Designing a minibinder against a Xanthomonadales peptidase A2 domain-containing protein

The target is a peptidase A2 domain-containing protein from Xanthomonadales: MHGVDLGFQVRGDGQRSMHFPSMPMTVAGEELHVLLDTGATATLGEDAAAVFGLPAGTPVGTSFIEREVFERWAAAHPEWRVLGRGDALRGQSFRMIEVPELVIGGLAIGPVWFTERPPGAFQKYMASMMDRPTWGALGGSAFRHVRMVVDYPAARAWFSPGPKPTR

The starting binder is: QSKLTIPPAFEGHPVTVIYDEDTGEFTSKADPGVKVTATKDDKDIFTITVKVGDKEKVFEYKEEEVASMQNIQ

Predicted structure:
Amino acid sequence: MHGVDLGFQVRGDGQRSMHFPSMPMTVAGEELHVLLDTGATATLGEDAAAVFGLPAGTPVGTSFIEREVFERWAAAHPEWRVLGRGDALRGQSFRMIEVPELVIGGLAIGPVWFTERPPGAFQKYMASMMDRPTWGALGGSAFRHVRMVVDYPAARAWFSPGPKPTR
Amino acid sequence: QSKLTIPPAFEGHPVTVIYDEDTGEFTSKADPGVKVTATKDDKDIFTITVKVGDKEKVFEYKEEEVASMQNIQ
Repeated sequence: MHGVDLGFQVRGDGQRSMHFPSMPMTVAGEELHVLLDTGATATLGEDAAAVFGLPAGTPVGTSFIEREVFERWAAAHPEWRVLGRGDALRGQSFRMIEVPELVIGGLAIGPVWFTERPPGAFQKYMASMMDRPTWGALGGSAFRHVRMVVDYPAARAWFSPGPKPTR
Repeated sequence: QSKLTIPPAFEGHPVTVIYDEDTGEFTSKADPGVKVTATKDDKDIFTITVKVGDKEKVFEYKEEEVASMQNIQ
């Protein structure tokens, strides 16, 4: 069983004040903390639609990463696929990057598509609701590779290899 | 959509601020005893002030940052 500790914001009396869990992941040897967000959704832009074999405008499960990390990954790993028009949101277009492998709870999974978010999306916008700084979110593009059990009272999640996605 | 949601939290109290892009109006939801003010300036910067008792925090967000986060669930 591959487990991680979930981080929840707590008050001075130790009670949880927010319901947003942080979790660690490791990408290319770097540990990053991210929001566990099973509802993370991208609306496919033209470049992503072509790659995913789906119509543009189709909602899909995704994961998110702030631009600073996105750019660091792309620069260090020119072989990782980058899509210019990955996500279309409110007249904006965001890139996607395919991370071939990442590790959660000692379990290697991949590939995982991450959708770019602008600076401050997690470090500022989400910061007041989290127990620690986070750089992104893990969602359906990661969790499609696993069976996941979340124990909110114990603040733990466990992962095991899931069935291979068809399609 | 004409509405933008901004969920700051302070002193363990969640706050939901909604900005209507069509009317320029703010609404907010917060726990009893939590006071919230919200403005947007001519540079599209939101300023949200949250007071809990005698403690206060000011949050600043660019409108484009808020818009990019409307699909986080």

Every structure and binding outcome here comes from prediction, and none has been measured.

The first round swaps the binder's M69→R, replacing a loop methionine that rests against the target's R117, A121, F122, Y125 and M126. Is this predicted to improve on the parent, our best design so far? No, it is a step backward. The variant has no reliable bound arrangement, probably because a largely hydrophobic patch accommodates methionine more readily than a charged arginine.

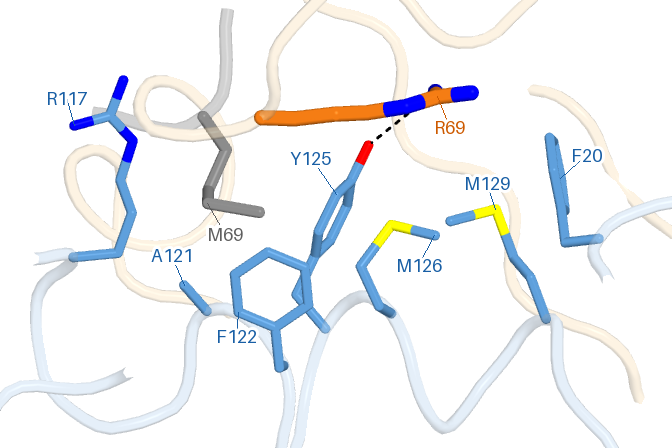
M69→R near target F122, Y125 and M126, with the old side chain gray, the new one orange and target residues blue. Each close-up shows one of several predicted models, with close polar atoms joined by dashes; a bond that most other predictions lack is treated as absent in the text.

Next comes A9→Y, in the binder's first strand, where alanine touches target M18 and S128 and hydrogen-bonds to S128 through its backbone. Does the swap hurt predicted binding? No, it is essentially neutral, and the parent stays. Tyrosine lies against target Q9 and bonds to the backbone of V10. Binder D31 gains a salt bridge to target R11, but packing is lost elsewhere, so the changes may cancel.

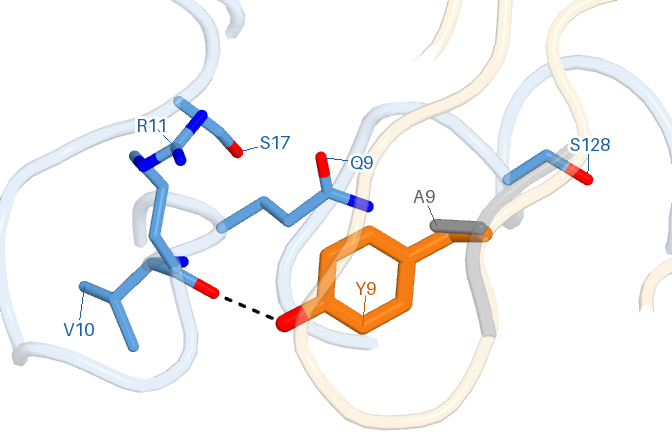
A9→Y near target Q9, V10 and S128, with the old binder laid onto the new pose.

Binder A67, in the helix, only grazes target L89, R90 and Q92. What should we expect of A67→E? Probably unchanged binding, so alanine stays. Glutamate leans on R90 without forming a salt bridge, a reminder that neighboring opposite charges need not pair.

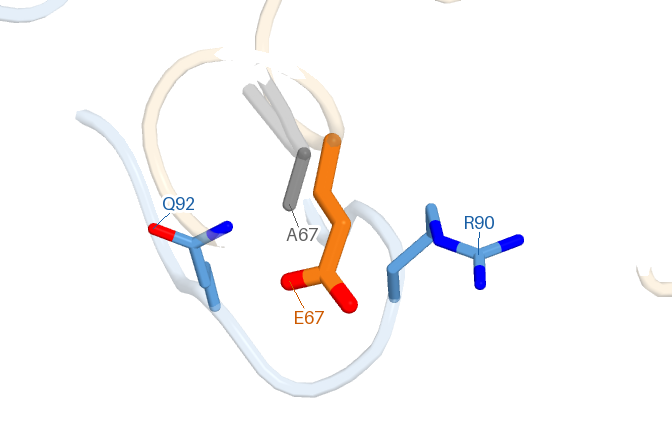
A67→E beside target R90 and Q92.

The binder's loop residue Q70 scarcely reaches target R90 and Y125. Would Q70→H be a predicted improvement? No, it fares worse and is dropped. The variant cannot be placed on the target with confidence, and glutamine's faint contacts do not explain why.

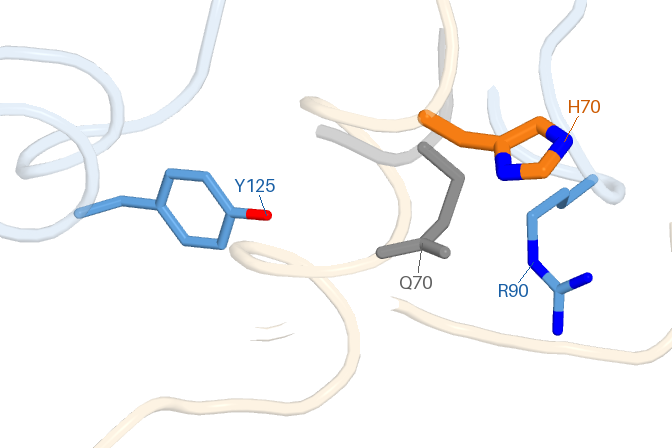
Q70→H beside target R90 and Y125.

E21→T replaces a binder loop glutamate that forms a salt bridge with target R90. Before we order it, should we expect binding to suffer? No, the prediction is about level, and the parent stands. Threonine makes no lasting target contact, which suggests that the bridge is worth little.

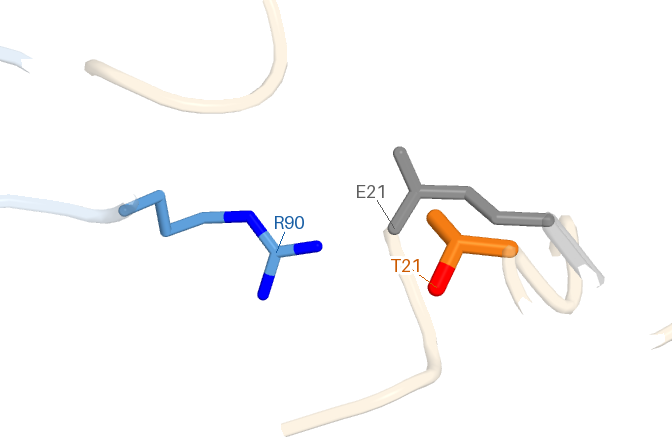
E21→T with target R90.

In the binder's second strand, P14 sits against target M18. What is the expected result of P14→M? Binding probably stays as it is, and the swap is not kept. Methionine retains M18 and also reaches target F20, but this extra hydrophobic contact apparently adds little.

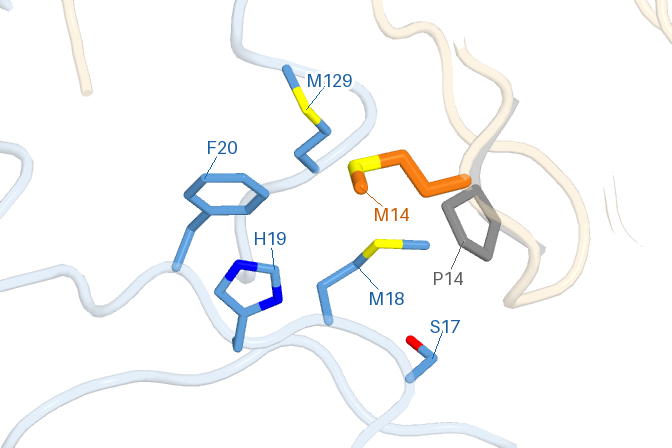
P14→M near target M18 and F20.

This round returns to the binder glutamate paired with target R90. Is E21→A predicted to beat the parent? No, they are roughly equal, and E21 remains. Alanine, like threonine, loses steady touch with the target. The bridge seems dispensable, perhaps because water solvates these charges about as well as they satisfy each other.

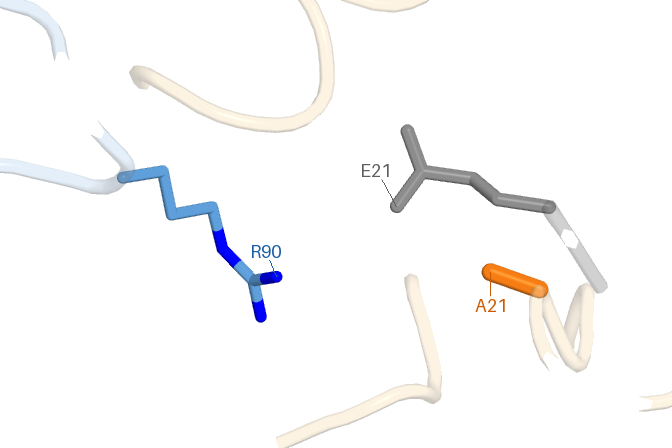
E21→A with target R90.

Binder P8, in the first strand, just brushes target S128. Does P8→N harm modelled binding? Yes, it suffers, and the swap is discarded. No dependable complex emerges. One possibility is that asparagine, which is polar and a poor strand former, suits this stretch badly.

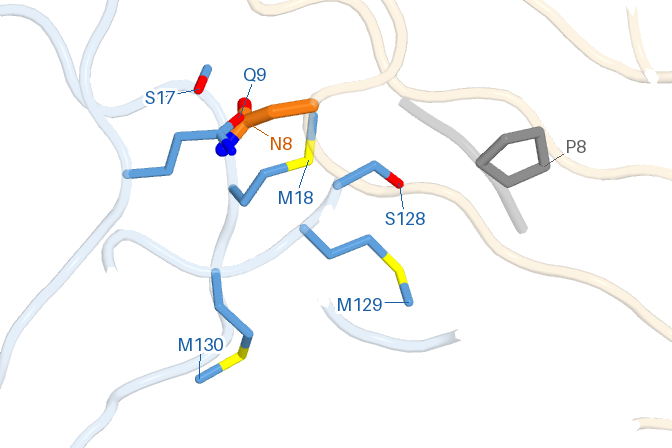
P8→N near target M18, S128 and M129, with the variant laid onto the earlier design's pose.

Take the same proline, with its glancing contact to target S128. What do we expect from P8→V? Probably much stronger binding, and this variant becomes the parent. Valine itself only skims target S128 and M129. Elsewhere, binder Y61 meets target K124, and the backbone of binder Q73 bonds to target D37, though that bond also appears with neutral swaps. The contacts hardly explain so large a gain. Valine's branched, nonpolar side chain may support the strand in a way that proline and asparagine do not.

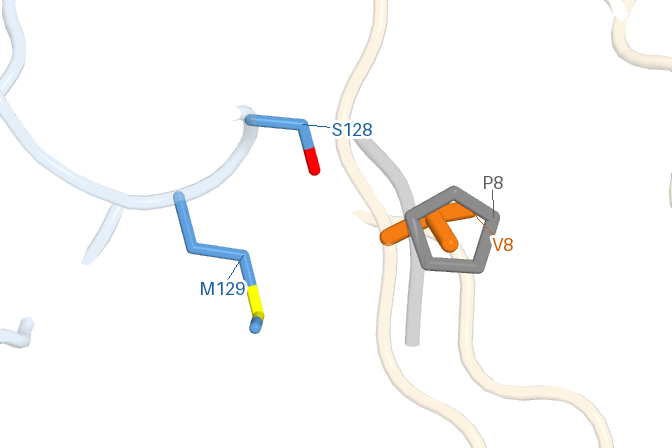
P8→V beside target S128 and M129.

In this parent, binder A67 rests on target R90. Is A67→Y computed to be an improvement? No, it is about even and is set aside. Tyrosine rests on the same arginine, so its larger ring seems to find nothing new, while binder M69 loses touch with target R117.

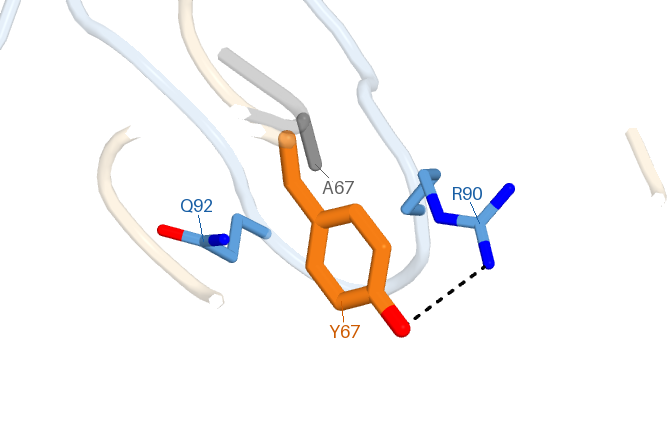
A67→Y beside target R90 and Q92.

E65→W replaces a glutamate in the binder's helix that makes a salt bridge with target K124. Does this cost predicted affinity? No, it actually helps, and W65 joins V8 in the parent. Tryptophan hydrogen-bonds to the backbone of target P119 and lies across G120, A121, K124 and Y125. Nearby contacts shift too, with binder Y61 now bonding to target S128. The likely advantage is that tryptophan can cover this surface and offer an NH to a backbone carbonyl, whereas charged glutamate has no donor on its side chain.

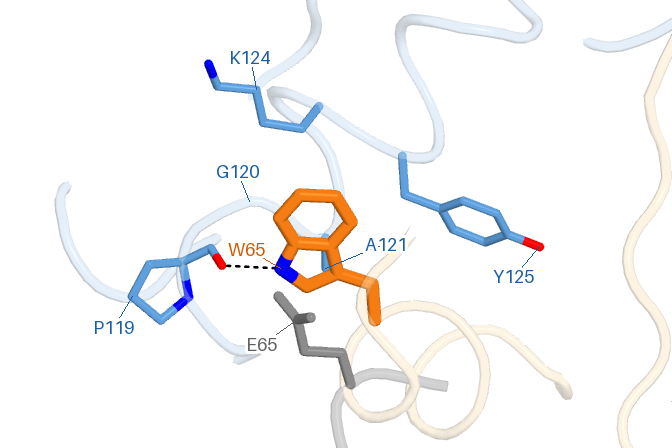
E65→W against target P119, G120, A121, K124 and Y125.

Now consider W65→D, which replaces the binder tryptophan that bonds to target P119 and covers the residues beyond it. What is the expected outcome? Probably weaker binding, so tryptophan stays. Aspartate makes only fleeting contact with target P118. It is presumably too short to cover the patch, and it cannot donate the hydrogen bond.

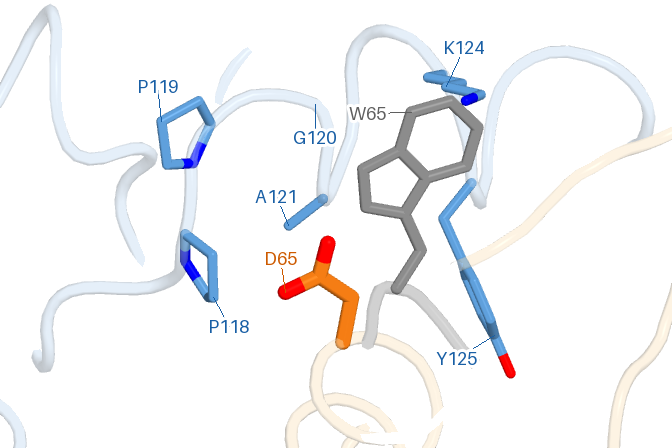
W65→D near target P118, P119 and K124.

Binder Y61, in the sixth strand, presses on target Y125 and S128 and hydrogen-bonds to the latter. Is Y61→F predicted to improve on the parent? Yes, and it is carried forward with V8 and W65. Phenylalanine keeps both packing partners without the bond. Binder E63 gains a salt bridge to target R90, while binder S68 and M69 gain contacts with target R117 and F64, respectively. The ring appears to be what matters, and removing its hydroxyl may let the neighboring helix settle differently.

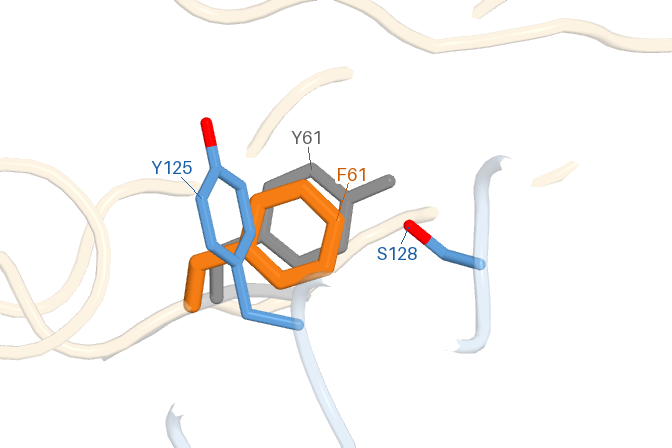
Y61→F against target Y125 and S128.

At the binder's C terminus, Q73 touches target G39 and uses its backbone to bond with D37 and T38. Would Q73→I hurt predicted binding? Yes, and glutamine is retained. Isoleucine contacts target F20 and M126 instead, and those backbone bonds vanish. The hydrophobic side chain may draw the tail away from its polar anchorage.

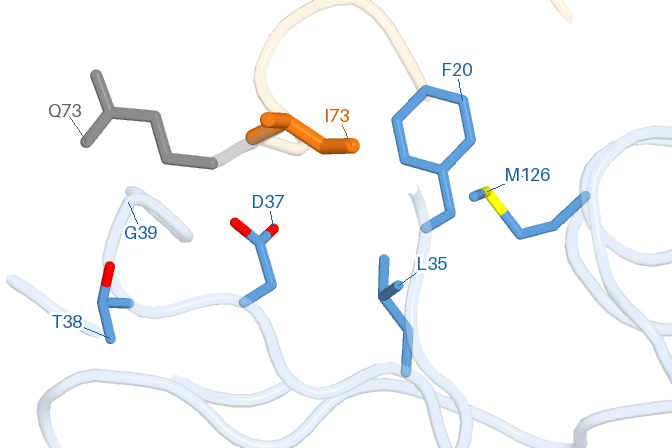
Q73→I among target F20, D37, T38, G39 and M126.

Binder L4, in the first strand, now has only marginal contact with target R90. What would you expect of L4→A? Probably far weaker binding, so leucine stays. Alanine has no stable target contact, and binder E63, E64 and S68 lose interactions with target R90, P118 and R117, respectively. Since those losses lie in the helix, leucine may help to position it from within the binder.

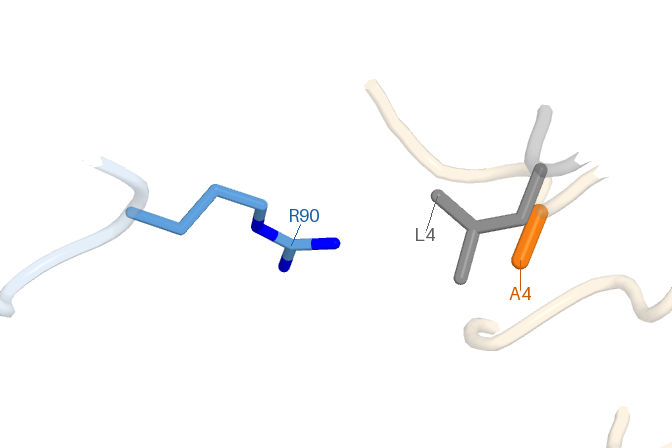
L4→A with target R90.

Return to binder W65, bonded to target P119 and spread over G120, A121, K124 and Y125. Is W65→Q a predicted step forward? No, it is roughly equal, and the parent is unchanged. Glutamine preserves the P119 bond and the contacts with G120 and A121. Given that both acids fare worse than tryptophan, a neutral hydrogen-bond donor with enough reach seems to matter more than a large ring.

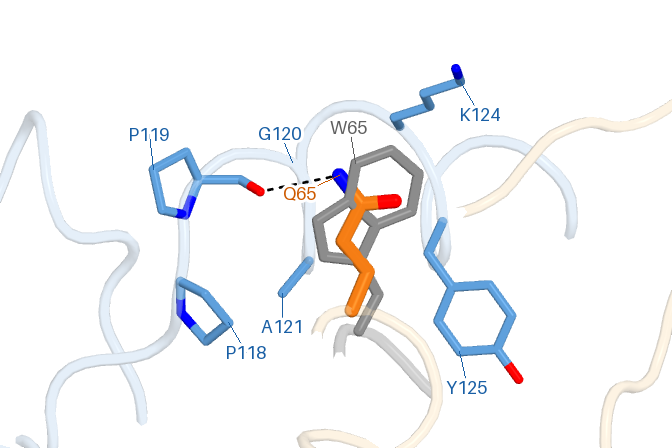
W65→Q near target P119, G120 and A121.

With W65 and F61 in place, binder A67 still leans on target R90. Does A67→Y damage computed binding in this setting? No, it is again essentially neutral, and alanine stays. Tyrosine touches target L89 and R90 and bonds to Q92, but binder E63 loses its bridge to R90, which may offset any gain.

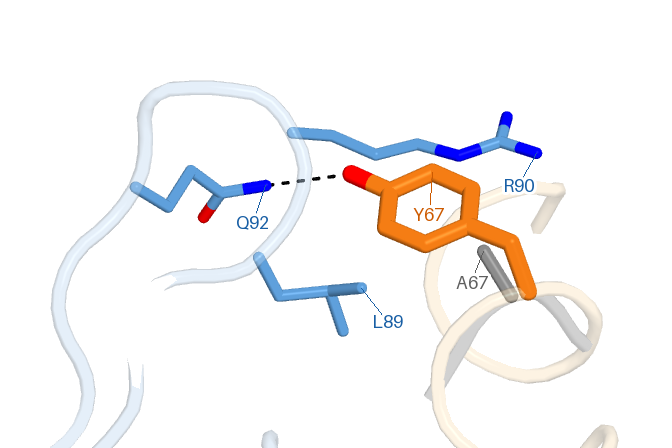
A67→Y beside target L89, R90 and Q92.

The best design overall carries P8→V, E65→W and Y61→F, and is predicted to bind far better than the start: QSKLTIPVAFEGHPVTVIYDEDTGEFTSKADPGVKVTATKDDKDIFTITVKVGDKEKVFEFKEEWVASMQNIQ

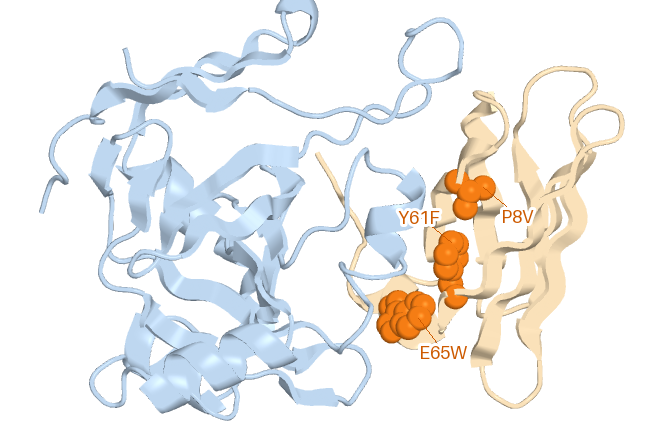
The final complex, with the target pale blue, the binder pale orange and the side chains that differ from the start as orange spheres.

What, then, does this target want? The predictions favor nonpolar side chains around its F122, Y125 and M126, with methionine preferred to arginine at binder position 69 and phenylalanine to tyrosine at 61. At binder position 65 they favor a neutral donor that reaches the backbone of target P119, either tryptophan or glutamine, and disfavor an acid. At the tail they prefer Q73, its backbone bonded to target D37 and T38, to isoleucine.

They also depend on binder residues that hardly meet the target, favoring valine over proline or asparagine at 8, leucine over alanine at 4, and glutamine over histidine at 70. By contrast, the swaps tried at binder positions 9, 14, 21 and 67 leave predicted binding about where it was, even when they add a contact or remove a salt bridge.